# Mutating a minibinder against a 2'-5' RNA ligase

The target is a 2'-5' RNA ligase from Betaproteobacteria, possibly just one domain of it.

Target sequence: MRRALVRQRDAWSAAAGTRLMRPDTLHLTLHYIGHVPRGRLAEIRHGLKTPFSPFAFGLERTDLWRHGIAVLATDAVAPGLAALHAALGKRLADLGLPTDSADFHPHVTLARRAGRLVPAIPPLPLRWQVRDYVLVESRPGQESPYTVLERYPATALASDT

The starting design, a 63-residue minibinder: MTEEELVERFRRRRRAAIERAKAAGETAPERSEWIEEEMGREVPPNLYWLTIRAFYDGRYPDR

Modelled complex:
């Protein structure tokens, strides 16, 4: 999976000034929370737990969004992805956290400051097996931009029954 | 200034940027990508931003 994402990303390297995302930072954001008071972290980490079954989803479309944001996206949100996003939206609402998640467009950012031409690469069906989601802390101006605060595994499948 | 006052200030500024982007017709993911970067330049180094993410194969970036 990561190797396929890197191939799609590298197609954007032809334009001068394009900033390719590092392979270890490639991700799909479910919800952006923003800043919260530090004293609420334990409550938030606990309150974001929601059961979900493992699922797979695909990303099949390369696109250039406003402000030079090169993405890999999908026109059809997989039911498991939509359900997880909606369930987490409810957890955020129960925690009293503001969210602008009403307009969910699942994507992976491949590059920033990209040129105006979308690379003509045959789409590769990318299938993500989602077995957990994570709460991430980002601290601006740091060399490593992400720290995983909590991992939430999916409910085990009852496939043996 | 307390951490709580700093957080509220940055929330207010982010909300204003979101409203300007909505008025300009930007979708939520389009504005989130640049607003997060722009607001990040203004955040004191000891503050943080939370997101919920999925990674391929359950691998997570680490230092």
């Amino acid at each position: 999976m990561r190797r396929a994402l890197v191939r799609q990303r590298d197609a954007w390297s032809a334009a001068a000034g394009t900033r390719l995302m590092r392979p270890d930072t490639l991700h799909l954001t479910l919800h952006y929370i923003g800043h919260v008071p530090r004293g609420r972290l334990a409550e938030i980490r606990h309150g974001l737990k929601t059961p979900f079954s493992p699922f797979a989803f695909g990303l099949e479309r390369t696109d250039l969004w406003r402000h030079g944001i090169a993405v890999l996206a999908t026109d059809a949100v997989a039911p498991g992805l939509a359900a997880l996003h909606a369930a987490l939206g409810k957890r955020l609402a129960d925690l009293g956290l503001p969210t602008d998640s009403a307009d969910f467009h699942p994507h992976v950012t491949l590059a920033r400051r990209a040129g105006r031409l979308v690379p003509a690469i045959p789409p590769l069906p990318l299938r993500w097996q989602v077995r957990d989601y994570v709460l991430v802390e980002s601290r601006p101006g740091q060399e490593s931009p992400y720290t995983v605060l909590e991992r939430y595994p999916a409910t085990a499948l009852a496939s043996d029954t | 200034m307390t951490e709580e006052e700093l957080v509220e200030r940055f929330r207010r500024r982010r909300r204003a940027a979101i409203e300007r982007a909505k008025a300009a017709g930007e979708t939520a993911p389009e504005r989130s990508e640049w607003i997060e970067e722009e607001m990040g330049r203004e955040v004191p180094p000891n503050l943080y931003w939370l997101t919920i993410r999925a990674f391929y194969d359950g691998r997570y970036p680490d230092r």

The site centers on the target's strands around residues 28–36 and 134–138. The binder pairs a strand of its own with both, while its two helices reach the target's Tyr32, His35, Trp65, Arg66 and Arg112. Nothing here has been made or tested; all structures and binding effects are computed.

## 1. Glu37Asp + Leu50Phe

The binder's Glu37 has no steady contact, while its Leu50 packs against the target's Ile33, Val36, Leu135 and Glu137. Predicted binding deteriorates after these mutations, so the starting design stays. The variant cannot be placed reliably on the target, leaving no contacts to explain the loss.

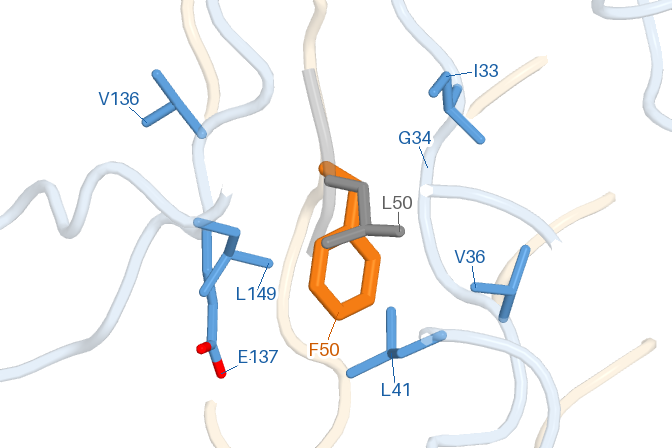
Leu50Phe near the target's Ile33, Val36 and Glu137, with the old side chain gray, the new one orange and target residues blue. Only one of the repeated predictions is pictured each time, with dashes for its possible hydrogen bonds; the text counts only contacts that most of the models share.

## 2. Leu50Tyr + Ala54Leu

Leu50 lies against the target's Ile33 and Val36, and Ala54 makes only a backbone hydrogen bond, to the target's Leu28. For this pair, predicted binding is higher, and it becomes the best design so far.

Tyr50 reaches the target's Leu41 and Leu149 and hydrogen-bonds to its Glu137. Leu54 settles among the target's Leu28, Leu30, Phe57, Trp128, Val130 and Tyr133. Burying more nonpolar surface probably helps, though neither mutation can be credited alone.

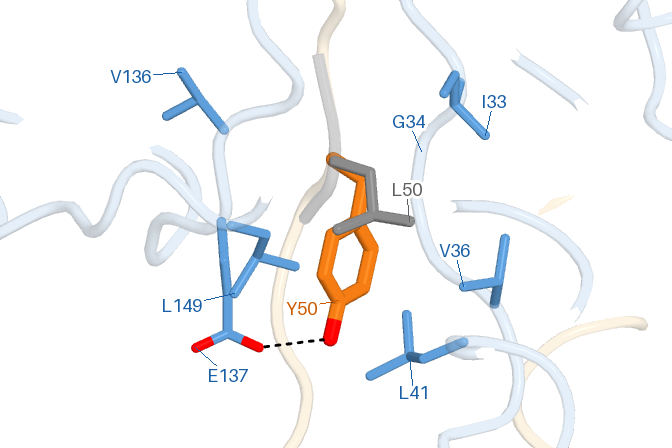
Leu50Tyr among the target's Ile33, Val36, Leu41, Glu137 and Leu149.

## 3. Glu30Asp

Glu30, in the binder's second helix, rests on the target's Trp65 and Arg66. The modelled consequence of shortening it is preserved binding, and the mutation is not kept. Asp30 leaves those partners and only grazes the target's Tyr32 and His107, suggesting that the packing adds little in this design.

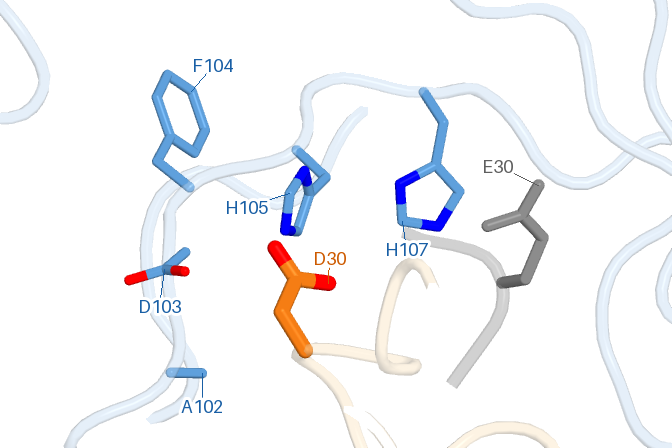
Glu30Asp near the target's His105 and His107, with the old binder overlaid on the new pose.

## 4. Glu30Asp + Gly58His

Shortening Glu30, the neighbor of the target's Trp65 and Arg66, now comes with a mutation of loop residue Gly58, which skims the target's Asp132. The pair is predicted to leave the binder about as potent as the best design so far, which stays. Asp30 just brushes the target's His105, and His58 engages Asp132 no more than glycine does, apparently adding little.

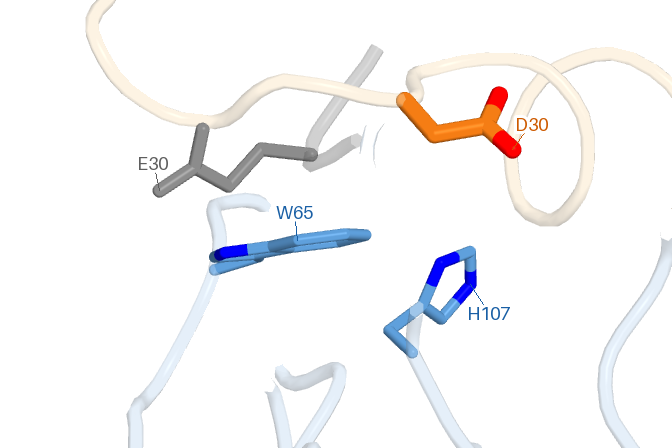
Glu30Asp near the target's Trp65 and His107, with the old binder overlaid on the new pose.

## 5. Glu37Ile + Arg53Thr

In the best design so far, Glu37 forms a salt bridge with the target's Arg112, and strand residue Arg53 packs on the target's His27 and Val136. With both replaced, the prediction is that the existing design remains the better binder, so it is retained.

Ile37 trades the salt bridge for packing on the target's His67, and Thr53 loses Val136. The binder's Arg14 and Trp49 also leave the target's Tyr32, so the cost may be spread across the interface.

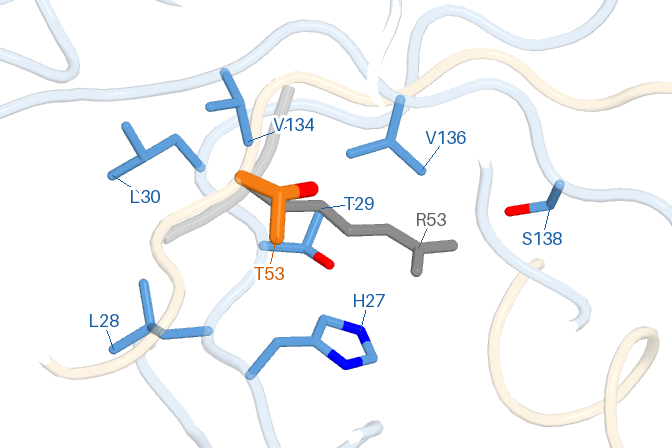
Arg53Thr beside the target's His27, Val134 and Val136.

## 6. Glu37Leu + Phe55Tyr

Glu37 pairs with the target's Arg112, and Phe55, just past the binder's strand, lies on the target's His27, Val134 and Tyr146. These mutations move predicted binding essentially nowhere and are set aside. Leu37 has no lasting contact, while Tyr55 exchanges Tyr146 for the target's Leu26. The salt bridge looks dispensable, unless the tyrosine compensates.

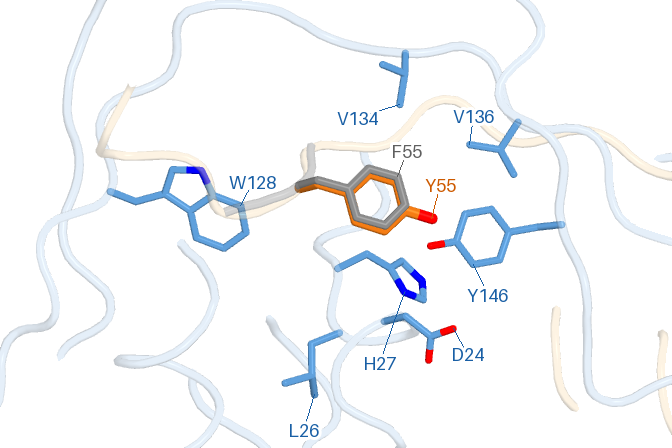
Phe55Tyr beside the target's Leu26, His27, Val134 and Tyr146.

## 7. Trp49Asn

Trp49, in the binder's strand, covers the target's Tyr32, Gly34, His35 and Pro140. Predicted binding improves after this mutation, which is carried forward.

Asn49 keeps the backbone pairing with the target's Ser138 and adds a hydrogen bond to Tyr32. The binder's Pro44 and Leu47 also gain backbone hydrogen bonds to the target's Arg139. A small polar side chain may let this loop of the target sit closer than a bulky indole allows.

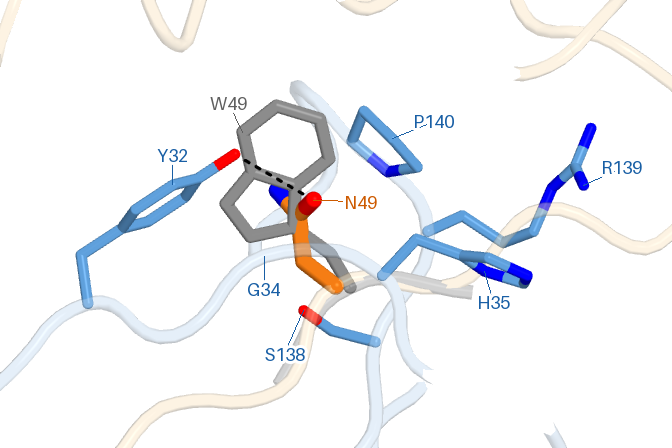
Trp49Asn among the target's Tyr32, His35, Ser138 and Pro140.

## 8. Pro29Gly + Arg53Ser

Pro29, early in the binder's second helix, packs on the target's Trp65 and His105, while Arg53 lies over the target's His27 and Val136. For this variant, predicted binding is much higher, making it the best design so far.

Both new residues touch less: Gly29 hardly meets the target, and Ser53 keeps only the backbone pairing with the target's Val134. However, the binder's Arg14 now hydrogen-bonds to the backbone of the target's Tyr32 and Ile33. Removing bulk may let the helices seat better, but the two contributions cannot be separated.

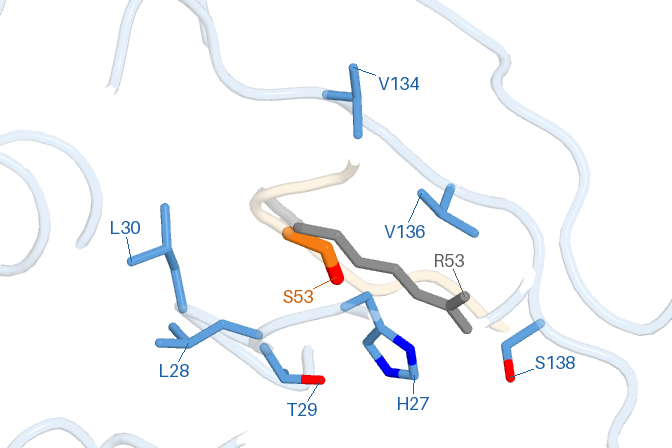
Arg53Ser beside the target's His27, Val134 and Val136.

## 9. Thr51His

Thr51, mid-strand in the binder, packs on the target's Tyr32 and pairs with the backbone of its Val136. The computed consequence of the mutation is greatly weakened binding, so threonine stays.

His51 keeps these contacts and even adds packing on Val136, but the binder's Arg14 loses its hydrogen bonds to the target's backbone. The larger ring plausibly disturbs the fit around Tyr32, and it also gives up threonine's natural preference for strands.

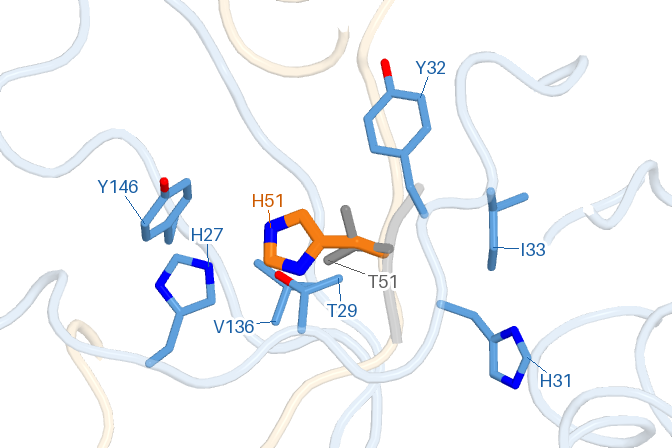
Thr51His near the target's Tyr32 and Val136.

## 10. Glu36Ile + Met39His

In the binder's second helix, Glu36 hydrogen-bonds to the target's Thr29 and packs on its Tyr32, while Met39 lies against the target's Tyr32 and His35. Replacing both is predicted to make the binder less potent, and neither mutation is kept. Ile36 still meets Tyr32 but cannot make the hydrogen bond, and His39 makes only glancing contact. Either loss could be responsible.

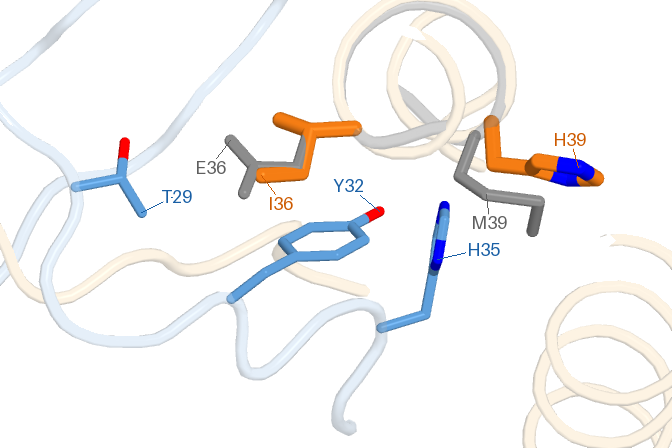
Glu36Ile + Met39His beside the target's Thr29, Tyr32 and His35.

## 11. Leu54Lys + Phe55Met

Leu54 occupies the target's hydrophobic patch around Leu30 and Trp128, and Phe55 touches the target's Thr25, His27 and Val134. With these mutations, the best design so far is expected to be merely matched, so it stands.

Lys54 still packs on the target's Trp128 and Val130 and forms a salt bridge with its Asp132, perhaps offsetting the lost nonpolar contact. Met55 retains His27 and Val134.

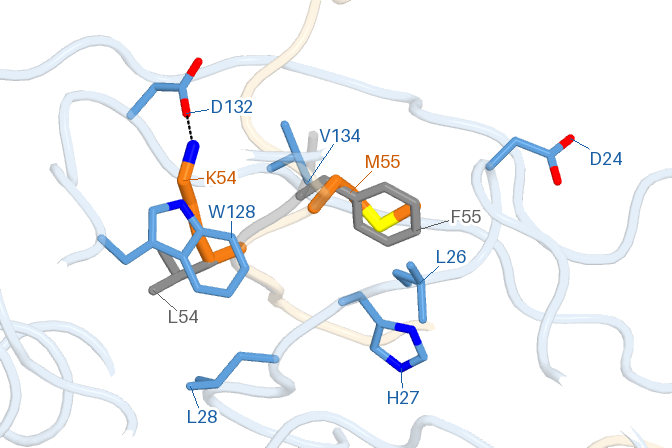
Leu54Lys + Phe55Met near the target's His27, Trp128, Asp132 and Val134.

## 12. Leu47Asn + Phe55Leu

Leu47 opens the binder's strand against the target's His35, Val36 and Pro37, while Phe55 rests on the target's Thr25, His27 and Val134. This pair pushes predicted binding sharply downward and is dropped.

Asn47 hydrogen-bonds to His35 but lets go of Val36 and Pro37. Leu55 keeps the same partners as the tolerated Met55, so lost nonpolar packing at position 47 is the likelier cause, although no variant isolates it.

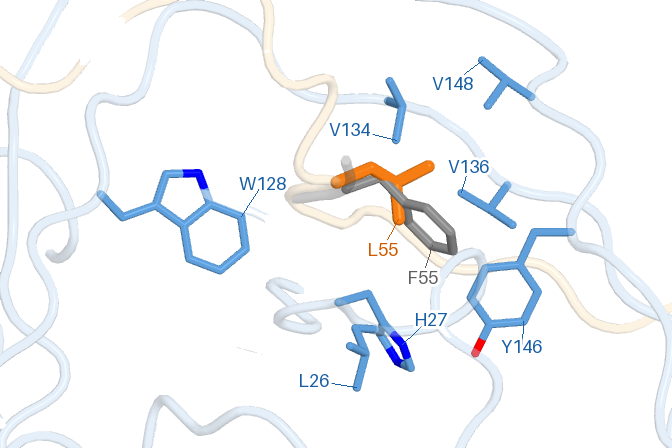
Phe55Leu beside the target's His27 and Val134.

## 13. Leu54Val

Leu54 contacts the target's Leu28, Leu30, Trp128, Val130 and Tyr133. Predicted binding remains comparable after this mutation, and leucine is retained. Val54 no longer packs on Leu28 or Tyr133 but keeps the others and the backbone pairing, so partly filling this patch seems sufficient.

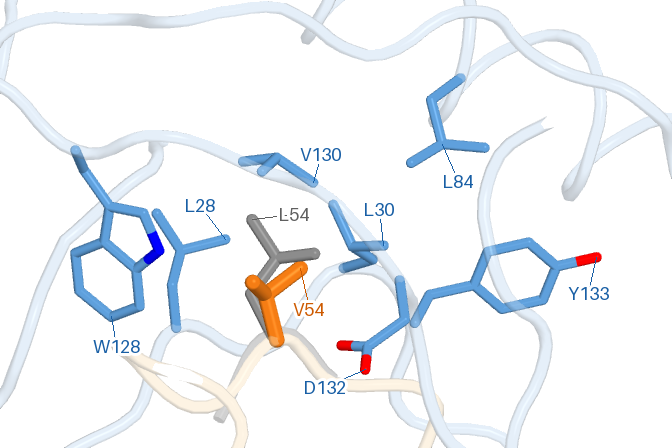
Leu54Val among the target's Leu28, Leu30, Trp128, Val130 and Tyr133.

## 14. Gly40Ser + Tyr56Ala

Gly40, in the binder's second helix, lightly touches the target's Tyr32 and its Ser138–Pro140 stretch. Loop residue Tyr56 packs on the target's Arg2 and Leu5 and hydrogen-bonds to the Arg2 backbone. For this pair, predicted binding is steady, and the best design so far is unchanged.

Ser40 remains a marginal contact, and Ala56 sits against the target's Met1, Arg2 and Trp128. This edge of the interface apparently does not need an aromatic ring.

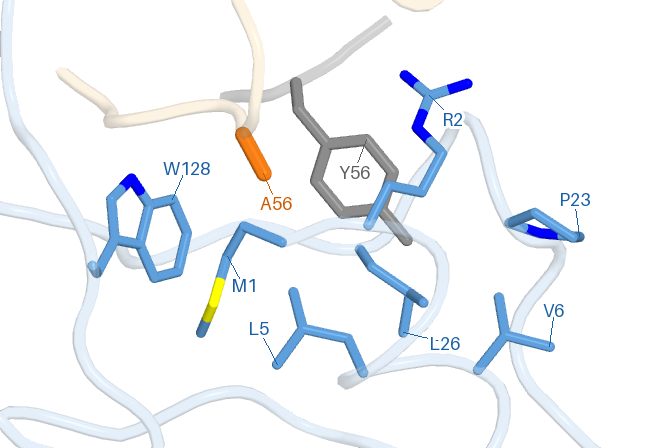
Tyr56Ala near the target's Met1, Arg2, Leu5 and Trp128.

## 15. Phe10Gln + Ala24Asn

In the binder's first helix, Phe10 packs on the target's His35, and the Ala24 backbone hydrogen-bonds to the target's Arg66. The modelled consequence is preserved binding, and the pair is not adopted. Gln10 both packs on and hydrogen-bonds to His35, a reasonable substitute for the ring. Asn24 keeps the backbone bond, which requires no particular side chain.

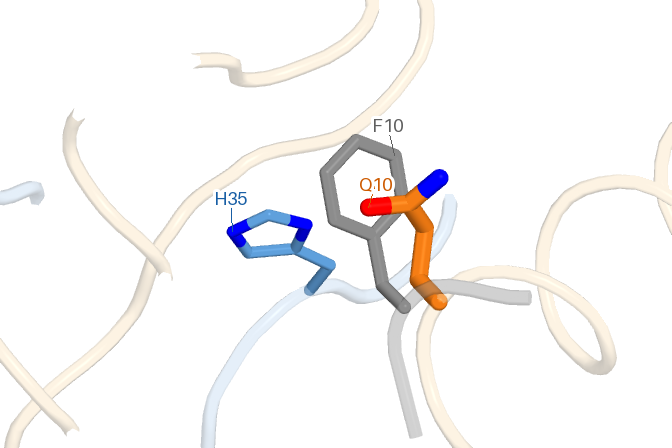
Phe10Gln beside the target's His35.

## 16. Glu30Ile

In the best design so far, Glu30 packs on the target's Trp65 and Arg66, and now also holds Arg66 through a salt bridge and a hydrogen bond to its backbone. The mutation is predicted to make the binder far less potent, so glutamate stays.

Ile30 preserves the packing but loses both polar interactions, and the binder's Ala24 loses its bond to Arg66. Since aspartate is tolerated in an earlier design, negative charge may matter more than packing here, though the two backgrounds differ.

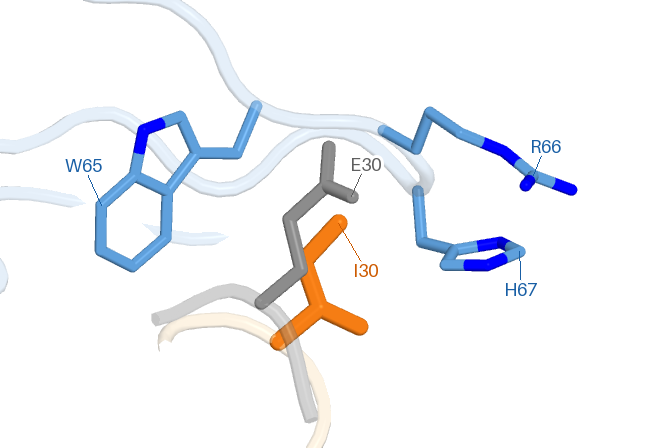
Glu30Ile beside the target's Trp65, Arg66 and His67.

## The resulting design

The best design overall is variant 8, which carries Pro29Gly + Trp49Asn + Leu50Tyr + Arg53Ser + Ala54Leu. It is predicted to bind far better than the starting design, and its modelled interface is confident.

Final sequence: MTEEELVERFRRRRRAAIERAKAAGETAGERSEWIEEEMGREVPPNLYNYTISLFYDGRYPDR

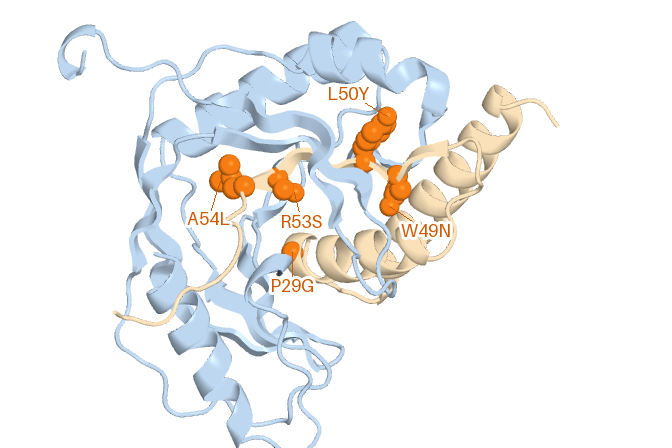
The whole final complex, with the target pale blue, the binder pale orange and side chains that differ from the start as orange spheres.

## What this target wants from a binder

The predictions favor a binder strand, residues 47–54, that pairs with the target's backbone on both sides. Along it, Leu47, Tyr50, Ile52 and Leu54 cover nonpolar surface, although Ile52 is never varied and position 54 also accepts valine or, alongside Met55, lysine. Near the target's Tyr32, compact polar residues do best: asparagine at binder position 49 and threonine at 51. Glycine at 29 and serine at 53 are favored as a pair.

On the helices, the models favor an acidic residue at 30 facing the target's Arg66, Glu36 and Met39 beside its Tyr32, and room for Arg14 to reach the target's backbone. Binder positions 10, 24, 40, 56 and 58 look tolerant of the substitutions tried.

The predictions argue against bulky rings at binder positions 49 and 51, a nonpolar replacement for Glu30 and, less certainly, a polar one for Leu47.